Designing a minibinder for the PUA domain of tRNA pseudouridine synthase B

A phenylalanine on a short helix offers an aromatic surface among the many charged and polar side chains of this binding site. It belongs to the target, the PUA domain of tRNA pseudouridine synthase B from Thermotoga maritima. The binder is a helical miniprotein of 77 residues. All structures and effects on binding described here are computed predictions, not laboratory measurements.

Target sequence: LPRVVVHQESTKMILNGSQIHLEMLKEWDGFKKGEVVRVFNEEGRLLALAEAERNSSFLETLRKHERNERVLTLRKVF

Starting binder sequence: SELERLIKKAAILFSDLKKAVAAKDSKRTAELIAKGLNVSAQIFKVIKEQPVDPGDAKQAQKLVDQIFQLIGDVNDN

The two are predicted to dock like this:
């Protein structure tokens, strides 16, 4: 499964079930819309499995234009 | 105003992009996506940096949202 890293300060929000918006992402592997990805924080803790709402190739464009969309939908929180 | 000009330009680009996508014209679609992103960036800059009519800003933001939705649909397919 592709790997996604969120900013450390997003850890509590995600563990409490908050959906993942683009601003939460620090870095990501390549993925396609509909793929399940592994969500980690900066410390390497696995926080969740999530389903991608966009191809990862579009995320840089969304970020450049300050469009803070929900980009991952939680499927399982650990 | 500059924002009114950009709104008119964006509306034309959105219409042309829809037509190119429907026609499966991949080269034209790519060209219009690039222009759409550029016009959207100019709209964002104007709204951020200038006092603008609130109605125009709302219209411009809606149009940018429509452009990004269409670009995203093309990219995700």
């Amino acid at each position: 499964l592709p790997r996604v890293v969120v900013h450390q300060e997003s850890t509590k929000m995600i563990l409490n079930g908050s959906q993942i918006h683009l601003e939460m992402l620090k870095e990501w592997d390549g993925f396609k819309k509909g793929e399940v990805v592994r969500v980690f924080n900066e410390e390497g803790r696995l926080l969740a499995l999530a389903e991608a709402e966009r191809n990862s190739s579009f995320l840089e464009t969304l970020r450049k234009h300050e469009r803070n969309e929900r980009v991952l939908t939680l499927r399982k929180v650990f | 105003s500059e924002l009114e000009r950009l709104i008119k330009k964006a509306a034309i680009l959105f219409s042309d992009l829809k037509k190119a996508v429907a026609a499966k014209d991949s080269k034209r679609t790519a060209e219009l996506i690039a222009k759409g992103l550029n016009v959207s960036a100019q709209i964002f800059k104007v709204i951020k940096e200038q006092p603008v009519d609130p109605g125009d800003a709302k219209q411009a933001q809606k149009l940018v949202d429509q452009i990004f939705q269409l670009i995203g649909d093309v990219n995700d397919n």

The starting binder meets the target with its second and third helices. On helix 2, L37 rests against target T61 and H65, and F44 lies against target E66. On helix 3, D65 forms a salt bridge with target R67, F68 nestles against target L62, H65 and R67, and I71 leans on the phenylalanine, target F58. Binder N75 also touches that ring and hydrogen bonds to target N55 and S57. Binder D76 sits against target K33, R54 and N55, pairing with the arginine's charge and hydrogen bonding to the N55 backbone. Each candidate is made from the running best and compared with it, beginning with this design.

1. With L37->H and I71->V, predicted affinity falls. The binder no longer has a reliable placement, so its new contacts are unknown. Histidine puts a polar ring where leucine lay against target T61 and H65, and valine shortens the side chain facing target F58. Either change could disturb the fit, and their effects cannot be separated here.

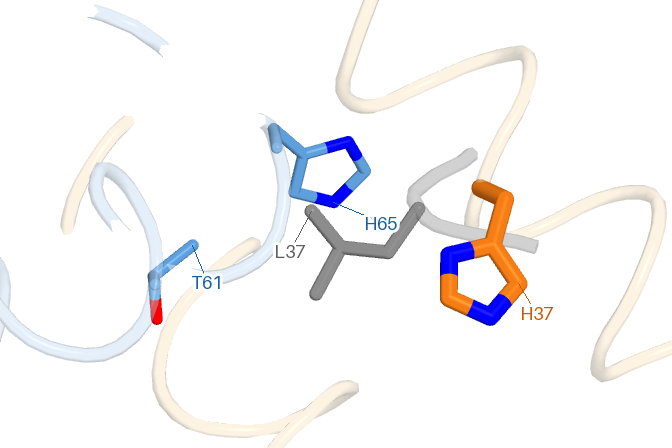
Binder mutation L37->H beside target T61 and H65, with the old side chain in gray, the new one in orange and the target residues in blue. The close-ups each come from a single predicted structure, whose polar contacts are dashed; some don't hold up in repeat predictions, and the text doesn't count them.

2. Combining F44->R with G72->D also lowers predicted affinity, and the pose becomes uncertain. Arginine could in principle complement target E66, which the phenylalanine touched. Binder G72 only grazes target R54 and F58, but an aspartate there may need room that glycine leaves free. Such crowding is a possible cause, though the pair does not establish it.

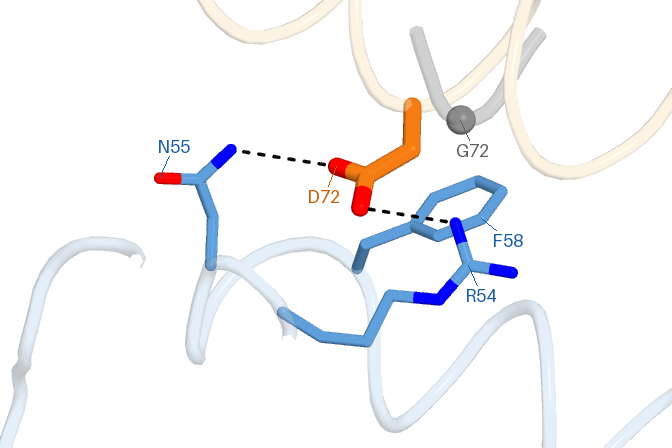
Binder mutation G72->D with target R54, N55 and F58.

3. The mutations D56->L and Q66->E leave predicted affinity about the same. Both lie on binder helix 3, and neither position keeps a steady contact with the target before or after. Removing one negative charge and adding another away from the interface seems to matter little. The starting design remains the running best.

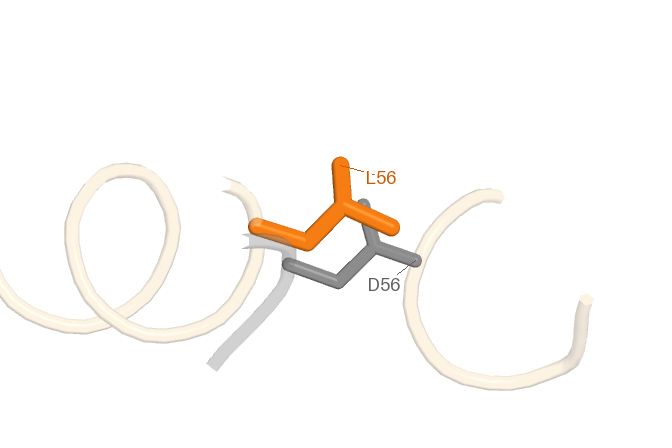
Binder mutation D56->L, with no target residue near enough to be drawn.

4. Predicted affinity falls when A41->Q and K48->Y are made together on helix 2. Originally the alanine just brushes target H65 and the lysine just reaches target E66; afterward the binder cannot be placed with confidence. Losing a positive charge near the glutamate is a plausible cost, although the larger side chain at binder position 41 arrives at the same time.

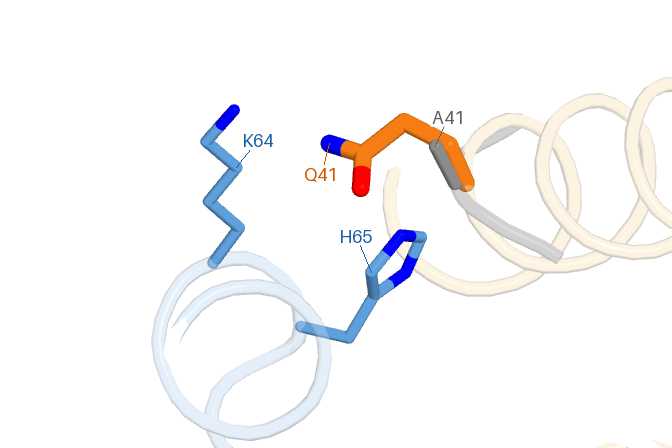
Binder mutation A41->Q near target K64 and H65.

5. The candidate carrying I71->M and D76->H shows a fall in predicted affinity and has no dependable pose. Methionine keeps a hydrophobic side chain at the position facing target F58. Histidine, however, removes the carboxylate that paired with target R54 and hydrogen bonded to the N55 backbone. Chemistry makes this the likelier cause, but neither mutation is tested alone.

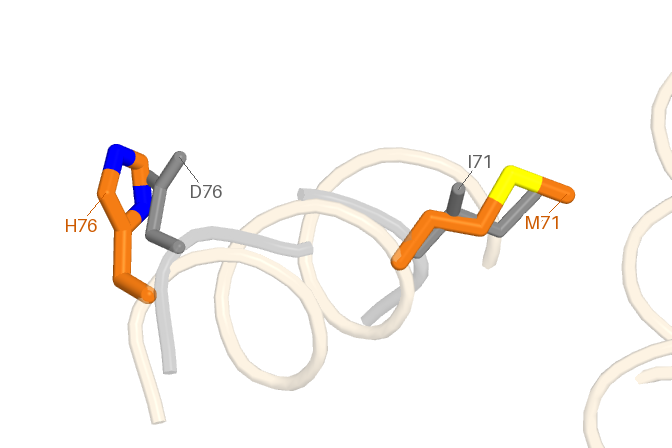
Binder mutations D76->H and I71->M, with the old binder laid onto the new pose and no target residue close enough to be drawn.

6. On its own, G36->L raises predicted affinity slightly. Neither residue at this helix 2 position touches the target steadily, so the contacts do not explain the gain. Leucine favors a helix much more than glycine does and may steady the segment that carries binder L37. This candidate becomes the running best.

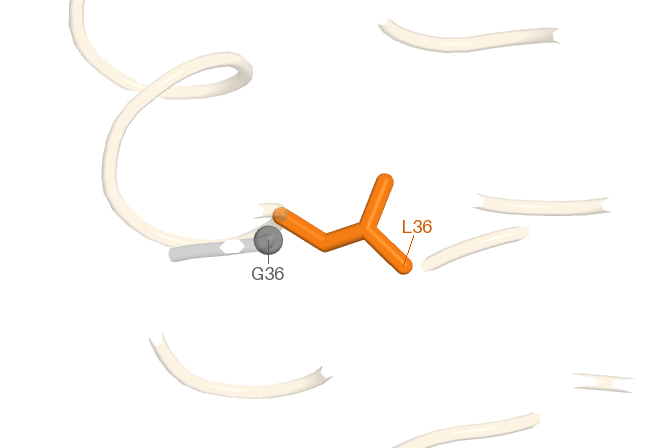
Binder mutation G36->L, with no target residue within drawing range.

7. Adding A57->K and Q69->D makes no appreciable difference to predicted affinity. Binder position 57 stays out of contact. At binder position 69, a glutamine that hardly reached target R54 gives way to an aspartate that forms a salt bridge with it, but also lies near the negative charge of target E69. Attraction and repulsion may offset each other. Neither mutation is kept.

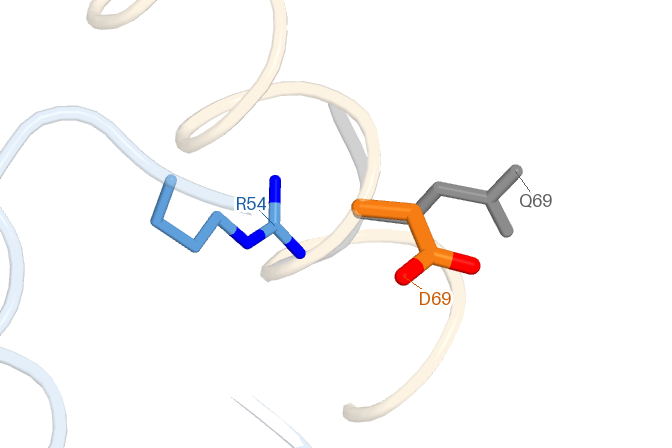
Binder mutation Q69->D beside target R54.

8. After G72->E and N75->I, predicted affinity falls and the binding mode is unclear. Binder N75 had made a backbone hydrogen bond with target N55 while touching F58, and a branched, nonpolar isoleucine may fit that polar edge poorly. As in candidate 2, an acid also replaces binder G72, which suggests, without proving, that this position has little room.

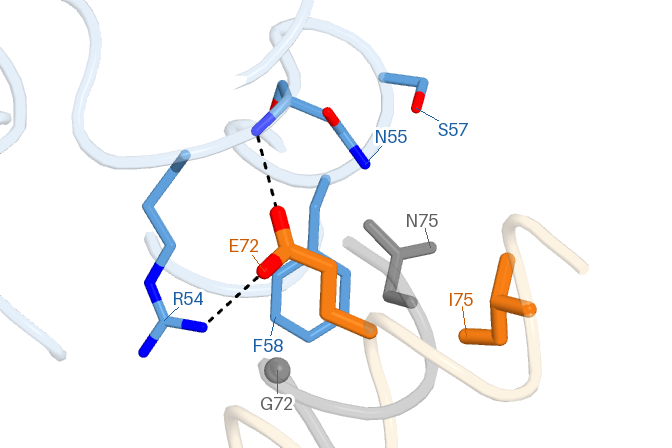
Binder mutations G72->E and N75->I with target R54, N55, S57 and F58.

9. The pair D65->Q and D76->H sends predicted affinity sharply down, leaving no trustworthy pose. The two aspartates had formed salt bridges at opposite ends of the helix 3 interface, with target R67 and R54 respectively. Neither replacement is negatively charged. The binder probably depends on acids to meet these arginines, though the share due to each is unknown.

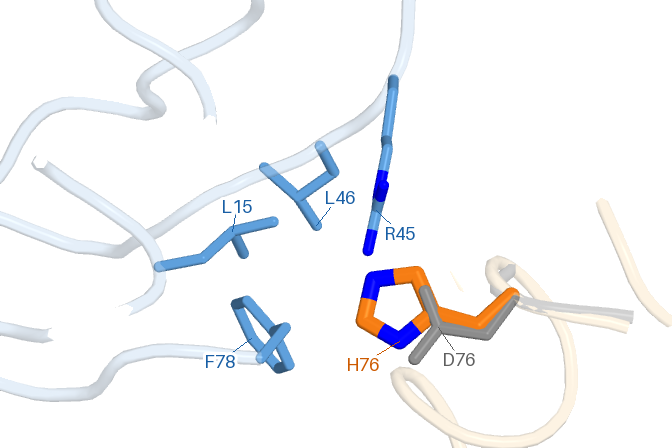
Binder mutation D76->H, with the old binder laid onto the new pose and target L15, R45, L46 and F78 drawn.

10. Predicted affinity rises with F44->H and P51->K. Phenylalanine merely lay against target E66, whereas histidine hydrogen bonds to it, a more suitable way to meet a carboxylate. Binder position 51 is in a loop and has no lasting target contact as either residue. The hydrogen bond is the visible explanation, but an indirect effect of the loop remains possible. Both mutations join the running best.

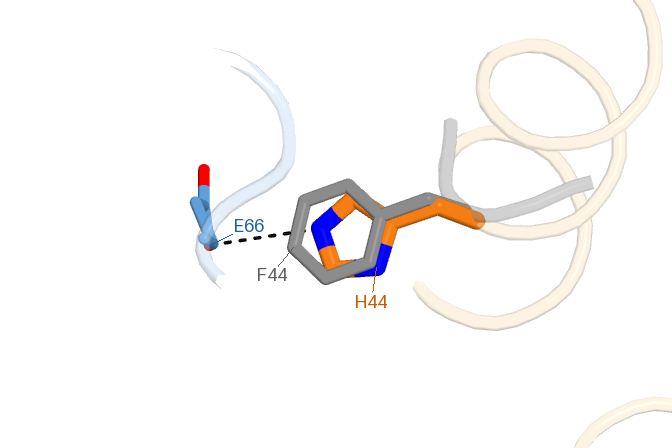
Binder mutation F44->H next to target E66.

11. The single mutation H44->R brings a slight rise in predicted affinity. In place of histidine's hydrogen bond, arginine lies along target E66 and forms a salt bridge with it, so a long, positively charged side chain appears to suit this spot. R44 is carried forward. Its acceptance here points toward G72->D as the problem in candidate 2, although the surrounding sequence now differs.

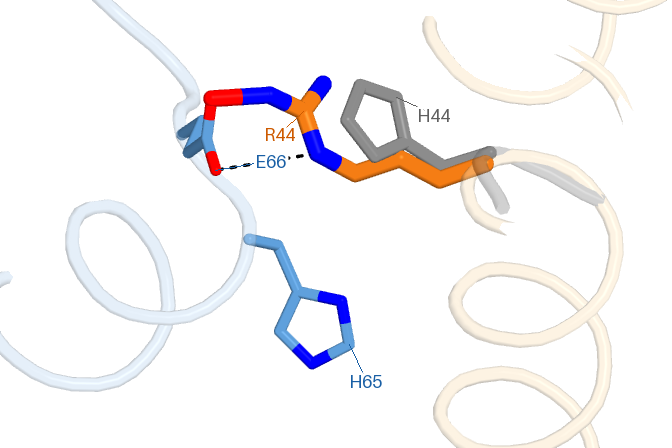
Binder mutation H44->R with target H65 and E66.

12. With L37->K alone, predicted affinity falls steeply. The leucine had rested against target T61 and H65, and the lysine variant finds no convincing position on the target. A flexible, charged side chain probably makes a poor substitute for that nonpolar surface, since shielding its charge from water is costly.

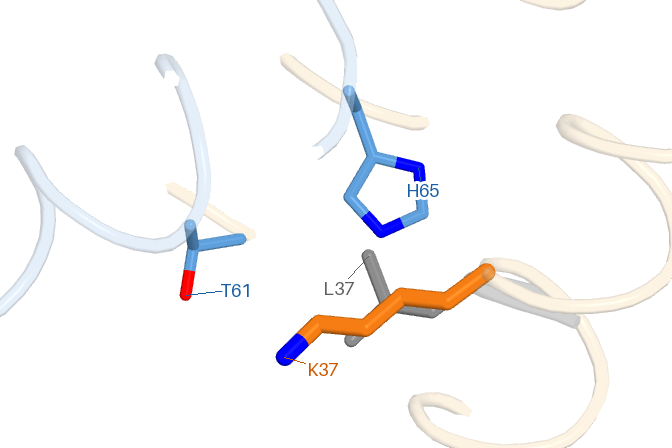
Binder mutation L37->K facing target T61 and H65.

13. Predicted affinity holds steady with D65->E. Glutamate retains the salt bridge that aspartate made with target R67. Arginine is long and flexible, so it can presumably accommodate a partner that is longer by a methylene group. The running best keeps D65.

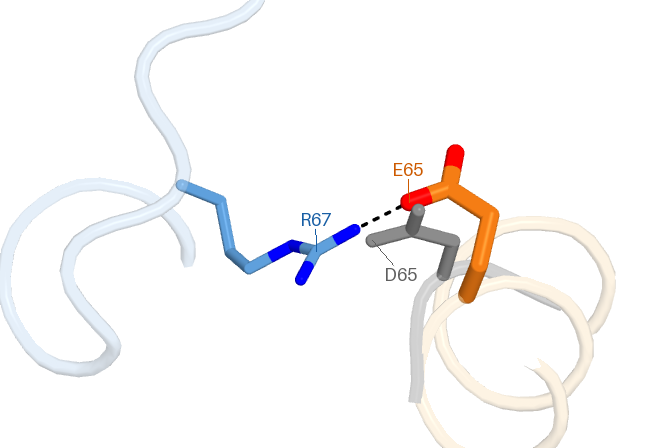
Binder mutation D65->E beside target R67.

14. The mutation L37->V causes a large fall in predicted affinity, and the pose is no longer well defined. Valine is hydrophobic like leucine, so that property alone is not enough here. Its shorter side chain may fail to reach target T61 and H65, and its branching next to the backbone is less favorable in a helix.

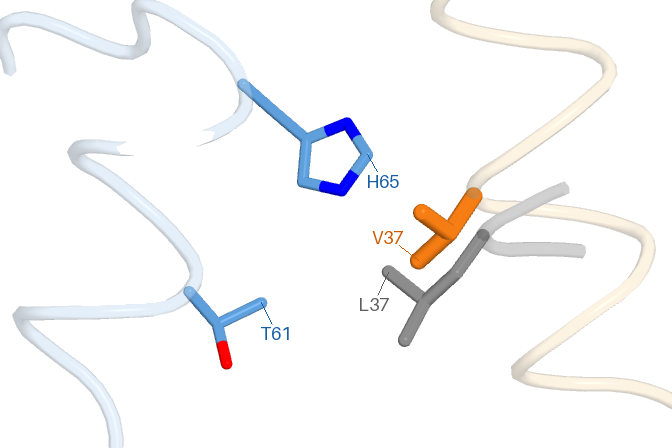
Binder mutation L37->V facing target T61 and H65.

15. At the same position, L37->Y leaves predicted affinity essentially unchanged. Tyrosine covers target T61 and H65 as leucine did, and elsewhere binder Q69 gains a hydrogen bond to target R54. Taken with the lysine and valine results, this suggests that position 37 needs a sizable, largely nonpolar side chain. Leucine stays in the running best.

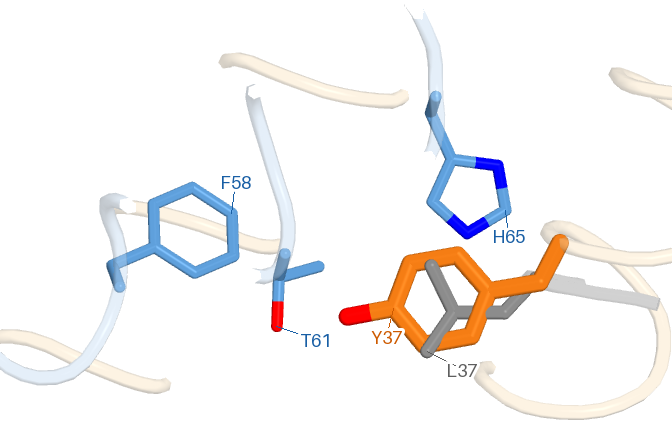
Binder mutation L37->Y with target F58, T61 and H65.

16. Together, Q69->E and I71->M barely move predicted affinity. The glutamate turns a marginal contact with target R54 into a salt bridge, and methionine takes over isoleucine's place against target F58. A salt bridge need not bring a net gain, because both charges give up favorable interactions with water. Neither mutation is retained, but the tolerance of methionine adds to the suspicion on D76->H in candidate 5.

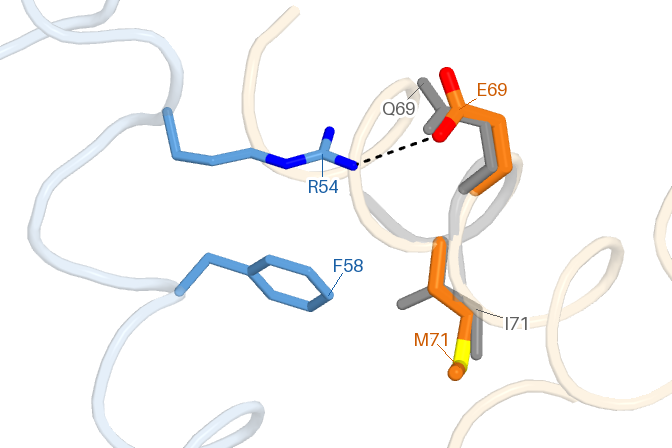
Binder mutations I71->M and Q69->E with target R54 and F58.

17. For A41->Q with R44->K, predicted affinity stays level. Glutamine lies against target H65 and hydrogen bonds to it, where alanine scarcely made contact. Lysine preserves the salt bridge to target E66 but loses arginine's close packing. These effects may cancel, or both may be small, and the running best is unchanged. Since Q41 can be accommodated, K48->Y looks the likelier liability in candidate 4.

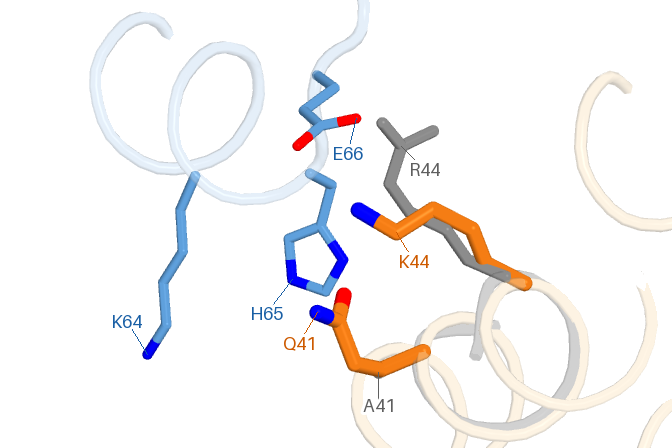
Binder mutations R44->K and A41->Q with target K64, H65 and E66.

18. When L37->Y is paired with K48->W, predicted affinity falls a long way and no reliable complex emerges. In the running best, L37 meets target T61 and H65, and K48 now forms a salt bridge with target E66. Tyrosine alone is tolerated in this same sequence in candidate 15, so the loss points to K48->W, by itself or in combination. A bulky, neutral tryptophan cannot replace the lysine's charge pairing.

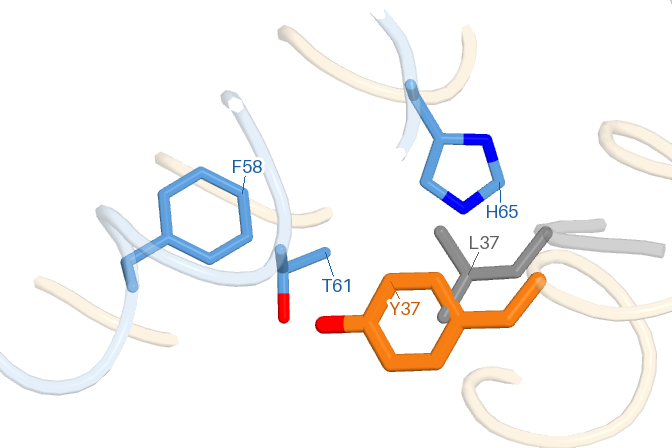
Binder mutation L37->Y near target F58, T61 and H65.

19. With Q69->D and I71->A, predicted affinity rises greatly. Alanine still touches target F58 despite being much smaller than isoleucine. Where glutamine only skimmed target R54, binder D69 makes a backbone hydrogen bond with it, though it sits near the like charge of target E69. Binder G72 also gains a backbone hydrogen bond with R54, while L37 loses its contact with target H65. One interpretation is that alanine lets helix 3 settle closer to the target loop. Q69->D brings no gain in candidate 7, but its companion mutation and background differ there, so the credit belongs to the pair. Both are kept.

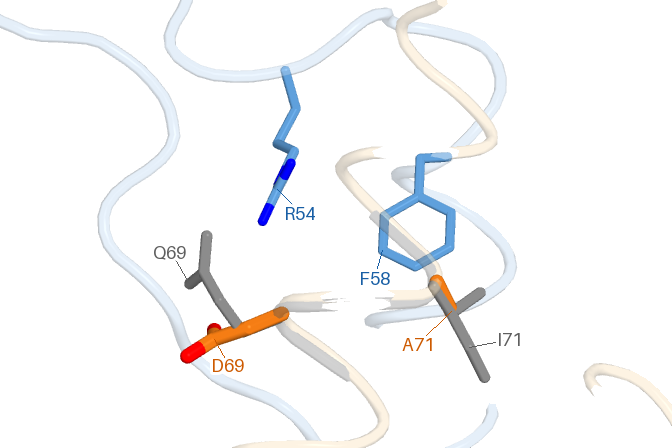
Binder mutations I71->A and Q69->D with target R54 and F58.

Candidate 19 is the best design overall. It differs from the start by G36->L, F44->R, P51->K, Q69->D and I71->A. Its predicted affinity is far higher than that of the starting design, and its interface is modelled with moderate confidence.

Final binder sequence: SELERLIKKAAILFSDLKKAVAAKDSKRTAELIAKLLNVSAQIRKVIKEQKVDPGDAKQAQKLVDQIFDLAGDVNDN

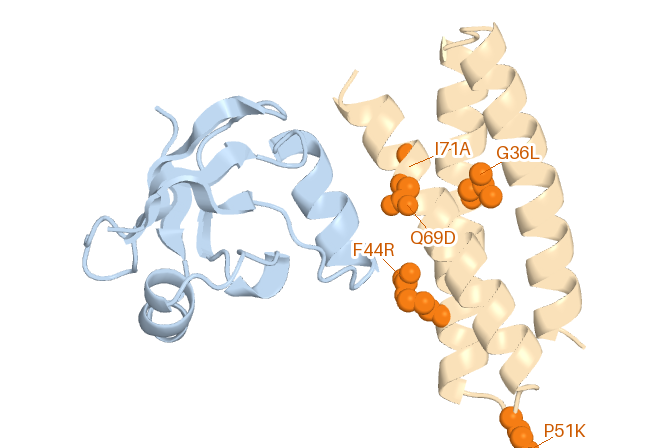
The whole final complex, with the target in pale blue, the binder in pale orange and the side chains that differ from the start as orange spheres.

The predictions favor a binder whose third helix carries most of the interface, with acids on either side of a compact nonpolar patch. Binder position 65 takes aspartate or glutamate to pair with target R67. Toward the other end, binder D73 and D76 form salt bridges with target R54, while D69 and G72 engage it through backbone hydrogen bonds. Binder N75 and D76 add hydrogen bonds around target N55 and S57. In the patch, binder F68, which is never varied, lies against target L62, H65 and R67. Position 71 presents a nonpolar side chain to target F58, with alanine favored when accompanied by D69.

On helix 2, the predictions favor positive charge near target E66, with lysine at binder position 48 and arginine or lysine at 44. They also favor leucine or tyrosine at 37 and, slightly, leucine over glycine at 36. The preferences at 37 and 44 come from earlier candidates, as neither residue is among the main contacts of the final model. The clearest changes to avoid are lysine and valine at 37. Paired mutations also argue against placing an acid at binder G72, replacing K48 with an aromatic residue, putting isoleucine at N75, or removing the negative charges of D65 and D76.